# Side-chain replacements in a minibinder against an MTTase N-terminal domain

The target was the MTTase N-terminal domain of tRNA-2-methylthio-N(6)-dimethylallyladenosine synthase from *Christiangramia forsetii*.

Target sequence: RKLFIESYGCAMNFSDSEIVASILSKEGFNTTQNLEEADLVLVNTCSIREKAEQTVRKRLEKYNAVKRINPGMKVGVLGCMAERLKDKFLEEEKIVDLVVGPDAYKDLPNLINEVEE

Starting binder sequence: QPLNMSLEEAAEIFAVLVRMYNEGSPIPIVIEEDQVEFFAEMYRTGELDKVVELLKKMGYNVTKEELADIMRHYGKNGGVSRERVDYYLNQ

Backbone model:
Amino acid sequence: RKLFIESYGCAMNFSDSEIVASILSKEGFNTTQNLEEADLVLVNTCSIREKAEQTVRKRLEKYNAVKRINPGMKVGVLGCMAERLKDKFLEEEKIVDLVVGPDAYKDLPNLINEVEE
Amino acid sequence: QPLNMSLEEAAEIFAVLVRMYNEGSPIPIVIEEDQVEFFAEMYRTGELDKVVELLKKMGYNVTKEELADIMRHYGKNGGVSRERVDYYLNQ
């Protein structure tokens, strides 16, 4: 399975994306730089910039276009701000399958299995 | 929101970026145009030299030109061409 993960904004999010990729490697994911081949897409956001939500929504539009040709692709939003806005993202952005904060990154394998069911 | 990043915050970001760049990390780190503009202003004003000194204290021996290369590398992922980064560096 292929993981596409991109990280915005701050040192913590950049470092956390490596930790997430390591956790998911144990679940059989290999990273890819090609969005079109991804089985799982994760965007890691930083809450310190006013436009962070707009940036995420712009990326979700790109992911949605890819999901039309790869409907098995799952989409997740990571980060502290994403967890705080969880209900808003899930309600407004139908392509978002999961929203996960930093405290729950170790549980990502279970959360992904639940979404893939 | 305007970027209002302390020297220490900039050093923390660059420490991670330097490590990931040197290790050849496959993760697409995205540096957006407002971040490029902010870092380029630090380059022009001499503030980036202070960031380089902080990085040395953290164990990273890099020049401000190497930090500019990192901006060019990761700025591509944010839609900022190398030529656009150079434009900001030379204003």

All structures and outcomes described here came from computational prediction, and no affinity was measured.

## The binder's first and second helices

The first variant changed methionine 20 to aspartate in the binder's first helix, where the methionine had rested against target Glu18. Its predicted affinity sank below that of the starting design. The variant could not be placed reliably on the target, so its contacts were unknown, but a carboxylate beside Glu18 would plausibly be repelled.

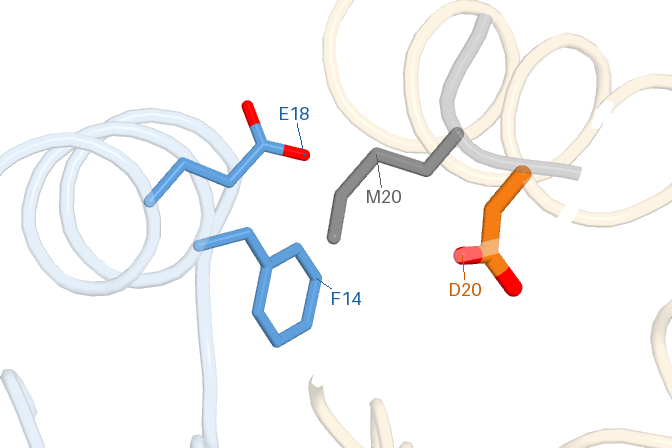
Methionine 20 to aspartate near target Phe14 and Glu18, with the old side chain in gray, the new one in orange and target residues in blue. Only one of the repeated predictions is pictured each time, with dashes for its possible hydrogen bonds; the description keeps to bonds found in a majority of the models.

In the second helix, glutamine 35 to aspartate replaced an amide that hydrogen-bonded to the backbone of target Gly9. This amounted to a downgrade in predicted binding, and no dependable arrangement of the complex emerged. Aspartate is shorter than glutamine and has no side-chain hydrogen-bond donor, so it may have been unable to make the same link.

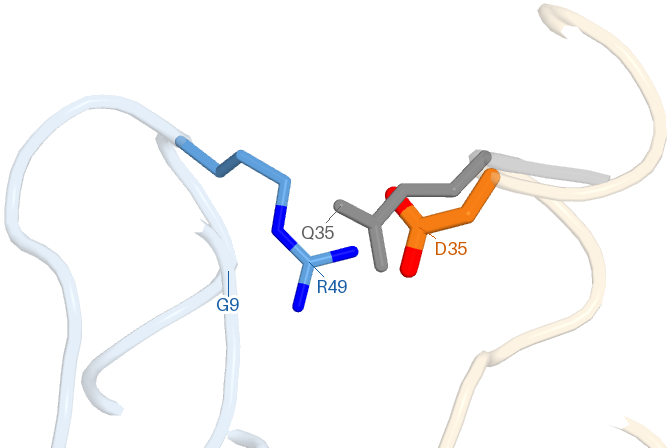
Glutamine 35 to aspartate, laid onto the earlier design's pose, near target Gly9 and Arg49.

Leucine 17 to tyrosine altered a first-helix residue that lay against target Phe14. The computed result was a large setback. The binding geometry was uncertain, although one reasonable inference was that the space beside Phe14 could not accommodate a long, rigid ring with a polar tip.

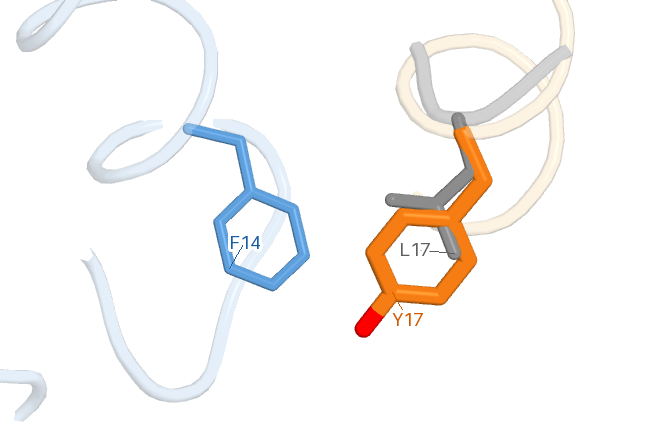
Leucine 17 to tyrosine, superimposed on the earlier design's pose, beside target Phe14.

The binder was next changed by aspartate 34 to tryptophan, at a second-helix position that formed salt bridges with target Arg49 and Lys51. What followed for modelled binding was impairment. No trustworthy placement was found, but a bulky, uncharged indole was probably a poor partner for this basic target loop.

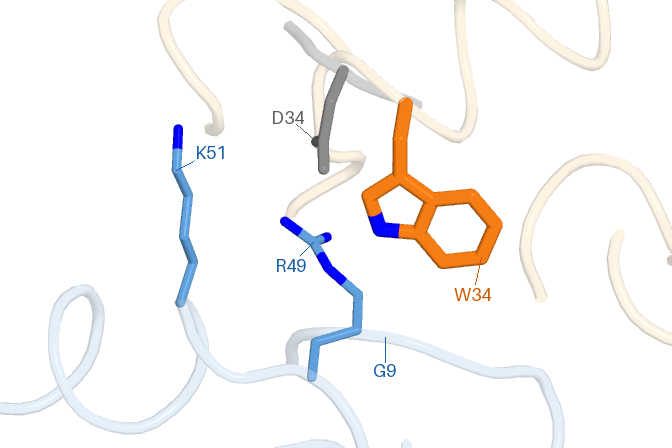
Aspartate 34 to tryptophan, with target Gly9, Arg49 and Lys51.

## The loop after the binder's strand

Isoleucine 31 to asparagine, again made in the starting design, replaced another side chain that touched target Phe14. The variant's expected affinity fell below that of the best design so far. Its contacts could not be established, though a polar amide would presumably cover an aromatic ring less well than a branched hydrocarbon.

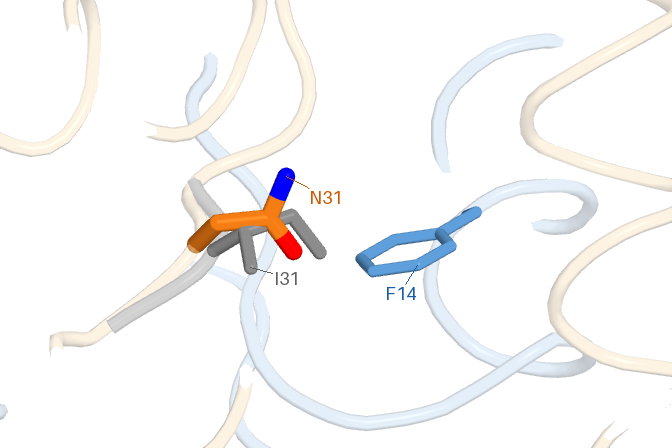
Isoleucine 31 to asparagine, laid onto the earlier design's pose, beside target Phe14.

Isoleucine 31 to alanine shortened the same neighbour of Phe14 to a methyl group. This too was a predicted downgrade, with no reliable model of the complex. Since both a polar and a small nonpolar residue fared worse, the position appeared to need hydrophobic bulk.

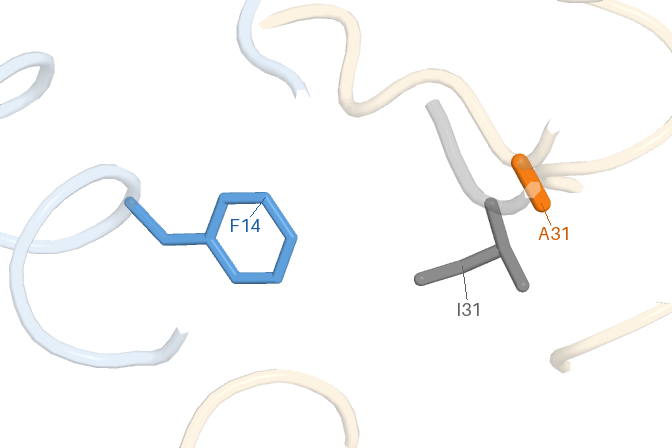
Isoleucine 31 to alanine, beside target Phe14.

Glutamate 32 to leucine removed a side chain that leaned on target Tyr8, paired with Arg49 and hydrogen-bonded to Thr55. The prediction was an improvement, and the variant became the best design so far. Binder Leu32 packed against target Tyr8 and Thr55, while binder Asp34 lost its salt bridge to target Lys51. Nonpolar packing apparently made up for the missing polar contacts, which can be worth little when exposed to water.

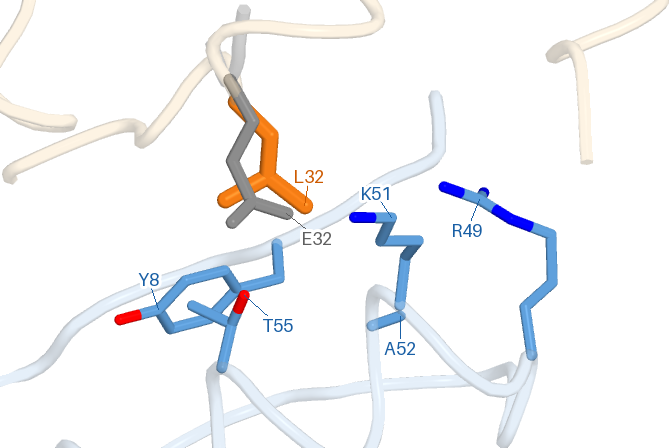
Glutamate 32 to leucine, among target Tyr8, Arg49, Lys51 and Thr55.

## The paired strands and the surroundings of target Glu18

That design was then changed by glutamate 23 to asparagine, proline 28 to arginine and leucine 32 to glutamate together. Binder Glu23 had sat near the like charge of target Glu18, Pro28 had touched target Ile5 and bonded backbone to backbone with Ser7, and Leu32 had contacted target Tyr8 and Thr55. What followed was a large enhancement of predicted binding, and all three replacements were carried forward.

Binder Asn23 made no lasting contact, and the restored Glu32 lay against target Tyr8. Binder Arg28 packed along target Phe4 and Glu6 and formed backbone hydrogen bonds with Ile5 and Ser7, despite approaching the positive Arg59. Elsewhere, binder Pro26 and Ile31 gained contact with target Thr31 and Phe14 respectively, and binder Ile27 left target Ile5. Proline lacks a backbone NH, so replacing it probably extended the strand pairing, while Asn23 may have relieved repulsion. No replacement could be credited individually.

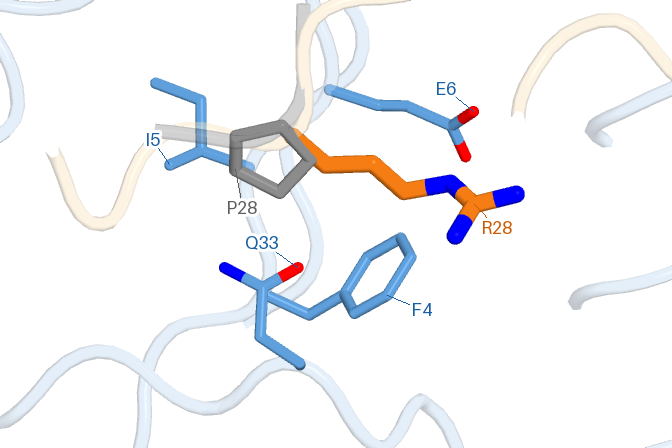
Proline 28 to arginine, with target Phe4, Ile5, Glu6 and Gln33.

Methionine 20 to asparagine replaced a residue that now touched both Phe14 and Glu18 of the target. Predicted affinity stayed about level with the best design so far, and the variant was not kept. Binder Asn20 hydrogen-bonded to Glu18. Nearby, binder Pro26 shifted from target Thr31 to Ala21, its backbone bond to target Gln33 passed to binder Ser25, and binder Ile27 regained target Ile5. Tolerance of this amide suggested that aspartate's difficulty had been its charge, although the parent designs differed.

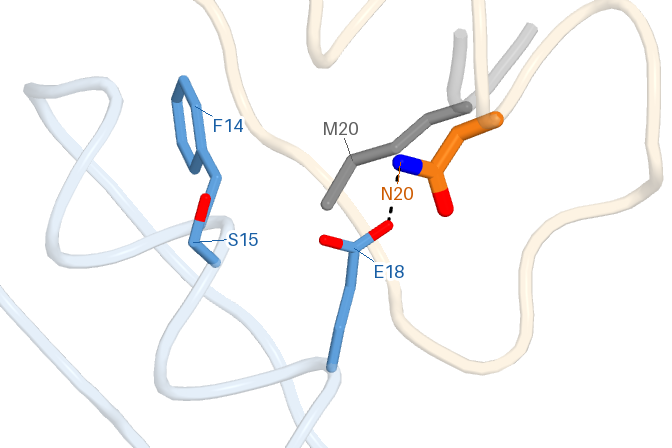
Methionine 20 to asparagine, near target Phe14, Ser15 and Glu18.

Another variant combined methionine 20 to alanine, proline 26 to arginine and valine 30 to threonine. On the target, the methionine had contacted Phe14 and Glu18, the proline Thr31 and Gln33, and the valine Tyr8 and the Ser7 backbone. The set was neutral for computed binding and was not retained.

Binder Ala20 had no steady partner, Arg26 lay on target Ala21 and Thr31, and binder Thr30 preserved the valine's contacts. Target Glu18 exchanged its salt bridge with binder Arg19 for a hydrogen bond from binder Ser25. Binder Ile27 gained target Ile5 and Phe14 as binder Ile31 left that ring. These gains and losses may have cancelled.

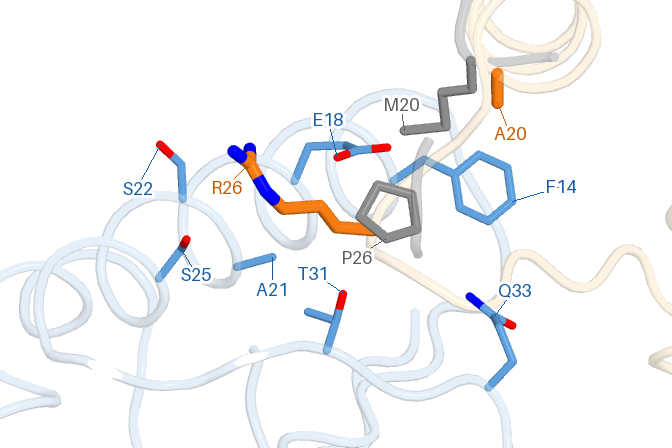
Proline 26 to arginine and methionine 20 to alanine, with target Phe14, Glu18, Ala21, Thr31 and Gln33.

## Helical contacts from target Gly9 to Glu18

Glutamate 12 to glutamine removed a charge from a first-helix residue that only grazed target Ala11. The predicted result was a neutral change, and the glutamate stayed. Binder Gln12 was similarly peripheral, which probably explained why the charge mattered little.

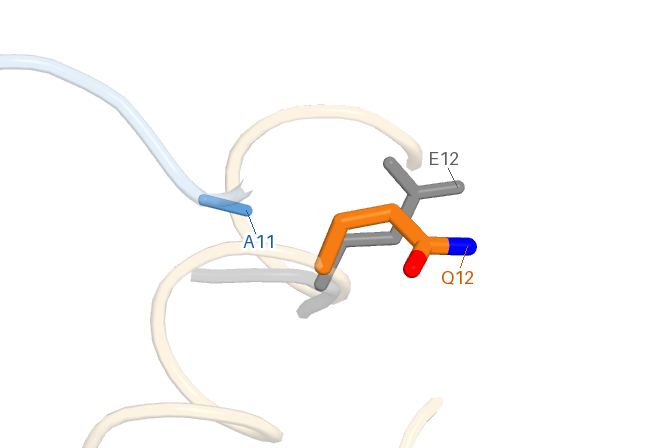
Glutamate 12 to glutamine, beside target Ala11.

Glutamine 35 to aspartate was then repeated in the best design so far, where the glutamine still bonded to the backbone of target Gly9. Modelled binding was again impaired. This time binder Asp35 could be seen forming a salt bridge with target Arg49, while the Gly9 bond disappeared and binder Ile31 lost target Phe14. The new charge pair seemed an inadequate substitute for those contacts.

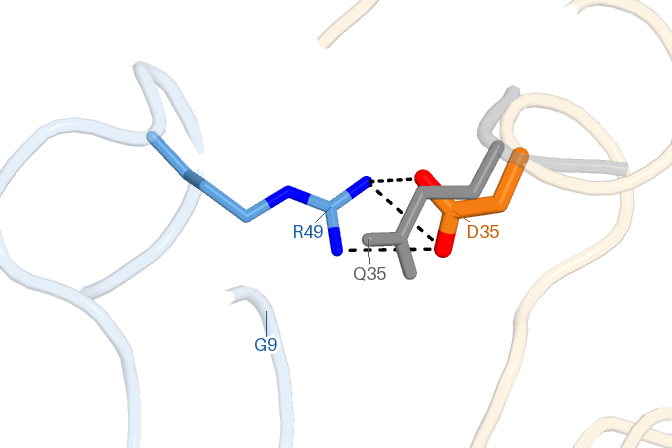
Glutamine 35 to aspartate, with target Gly9 and Arg49.

Leucine 17 to valine, arginine 19 to histidine and glutamate 32 to aspartate were introduced together. The original residues had, respectively, touched target Phe14, paired with Glu18 and rested on Tyr8. Expected affinity dropped below that of the best design so far. Binder Val17 still reached Phe14, His19 scarcely met Glu18, and Asp32 gave up Tyr8 for a salt bridge with target Arg49. Binder Ile27 gained target Ile5, and binder Ile31 lost Phe14. Shorter reach may have been costly at any of the three positions.

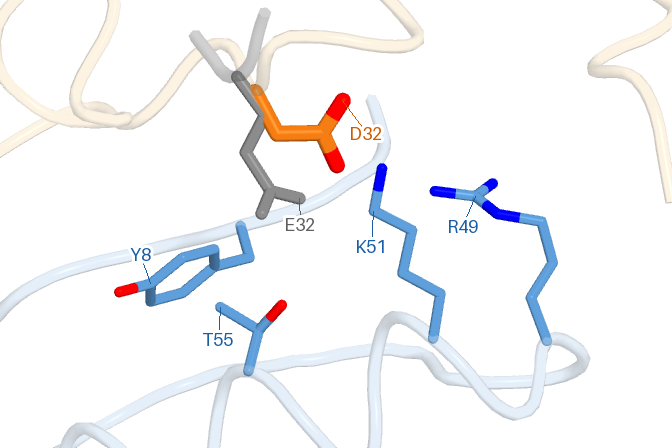
Glutamate 32 to aspartate, among target Tyr8, Arg49, Lys51 and Thr55.

Methionine 20 to serine placed a small hydroxyl side chain where the methionine had lain against target Phe14 and Glu18. This was an upgrade to predicted binding, and the variant became the best design so far. Binder Ser20 itself only brushed Glu18. However, binder Ile27 settled onto target Ile5 and Phe14, and binder Pro26 gained target Ala21 while losing its bond to Gln33. Binder Leu17 also left Phe14. A smaller residue may have let the adjacent loop seat better, but asparagine and the alanine-containing variant had produced similar shifts without benefit, so the contacts did not fully explain serine's advantage.

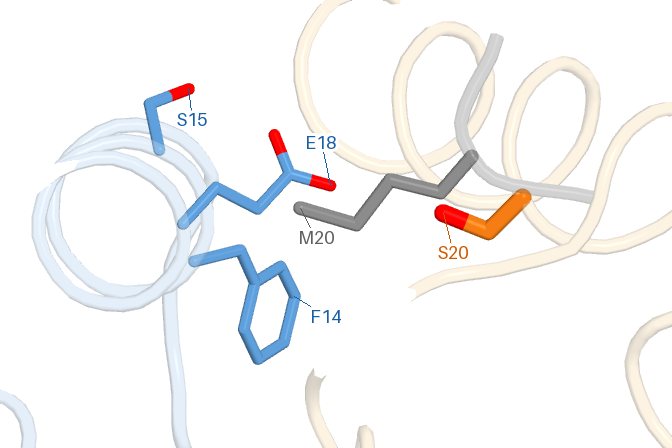
Methionine 20 to serine, near target Phe14, Ser15 and Glu18.

## The surface around target Tyr8

Valine 30 to tryptophan enlarged a strand residue that touched target Tyr8 and paired with the Ser7 backbone. The computed outcome was a setback. Binder Trp30 kept those contacts, reached target Thr55 and hydrogen-bonded to Glu6, and binder Gln35 gained packing against target Gly9. Meanwhile, binder Ile27 lost a backbone bond to target Gln33, and binder Ile31 lost target Phe14. The large ring may have won its local contacts by displacing its neighbours.

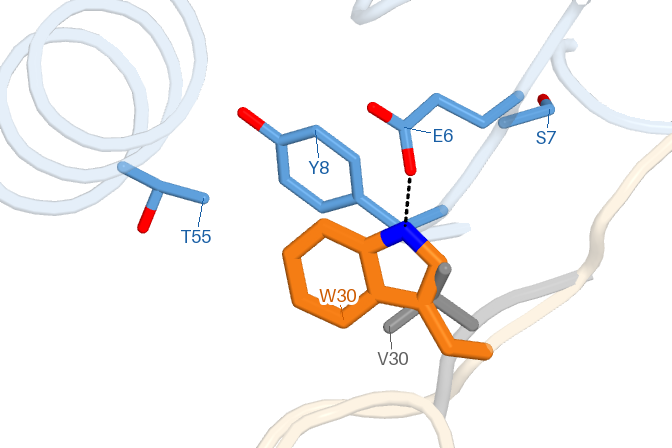
Valine 30 to tryptophan, with target Glu6, Ser7, Tyr8 and Thr55.

The best design so far was also changed by arginine 28 to valine, valine 30 to threonine and glutamine 35 to asparagine. Binder Arg28 had lain along the target strand, by now forming a salt bridge with Glu6. Val30 had contacted target Ser7 and Tyr8, and binder Gln35 had bonded to target Gly9 and touched Arg49. What followed was a large impairment of predicted binding.

Binder Val28 kept the strand pairing and packed against target Phe4, Glu6 and Gln33, but offered no charge. Binder Thr30 retained the valine's contacts, whereas Asn35 hardly reached Gly9. Binder Ile13 gained target Ala11, while Ile27 and Ile31 lost target Gln33 and Phe14 respectively. Because threonine had appeared in a neutral variant, the lost salt bridge and shortened amide were the likelier causes, although neither was isolated.

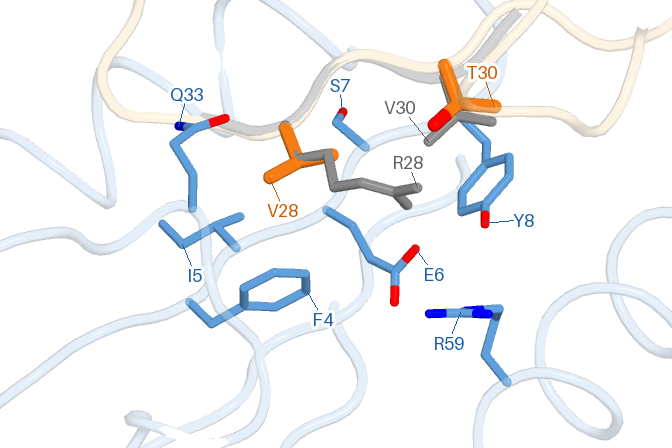
Arginine 28 to valine and valine 30 to threonine, with target Phe4 through Tyr8, Gln33 and Arg59.

Glutamate 32 to glutamine neutralised a residue that, in the Ser20 design, touched target Tyr8 and Lys51, formed salt bridges with Arg49 and Lys51, and hydrogen-bonded to Thr55. Predicted affinity remained about level, and the glutamate was retained. Binder Gln32 stayed on Tyr8 and hydrogen-bonded to Arg49 and Thr55. Binder Asp34 lost its pairing with Lys51, and binder Ile13 gained target Ala11. As with leucine, reaching Tyr8 seemed to matter more than carrying a charge.

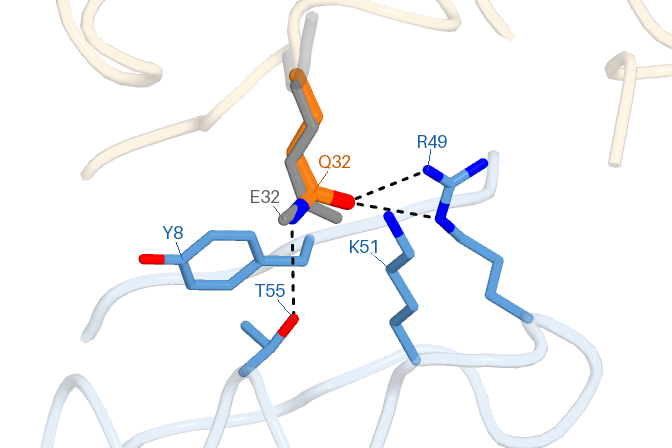
Glutamate 32 to glutamine, among target Tyr8, Arg49, Lys51 and Thr55.

## The interface as a whole

The best design overall differed from the start by methionine 20 to serine, glutamate 23 to asparagine and proline 28 to arginine. Its interface was modelled with confidence, and its predicted binding was far better than that of the starting design.

Final binder sequence: QPLNMSLEEAAEIFAVLVRSYNNGSPIRIVIEEDQVEFFAEMYRTGELDKVVELLKKMGYNVTKEELADIMRHYGKNGGVSRERVDYYLNQ

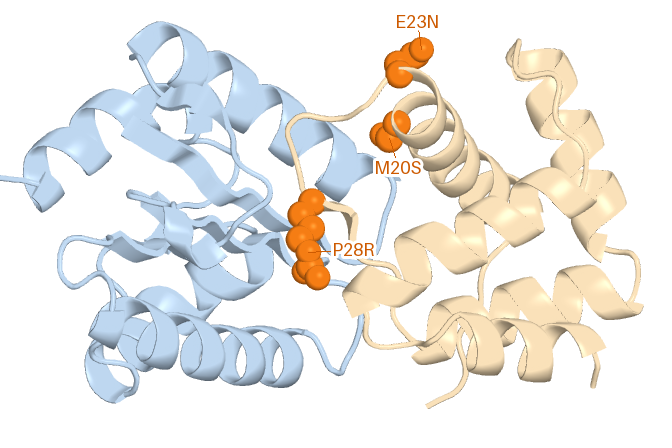
The final complex, with the target in pale blue, the binder in pale orange and the side chains that differ from the start as orange spheres.

The predictions favored a binder whose strand paired with the backbone of target Ile5 and Ser7, with Arg28 reaching target Glu6 and a compact residue at position 30 beside target Tyr8. Aliphatic side chains at binder positions 16, 27, 29 and 31 surrounded target Phe14. Near the target's Gly9 and basic loop, the favored binder residues were glutamine at 35, aspartate at 34 and, at 32, a side chain able to pack against Tyr8, whether charged or not. Around target Glu18, the best design combined binder Arg19 with a small serine at 20 and an uncharged residue at 23.

The predictions argued against acidic residues close to target Glu18, large aromatics at binder positions 17, 30 and 34, a small or polar residue at 31, and shortening the side chain at 35. An added salt bridge or a larger side chain did not improve predicted binding when it came at the expense of the backbone bonds to target Gly9 or Gln33 and the packing around Phe14.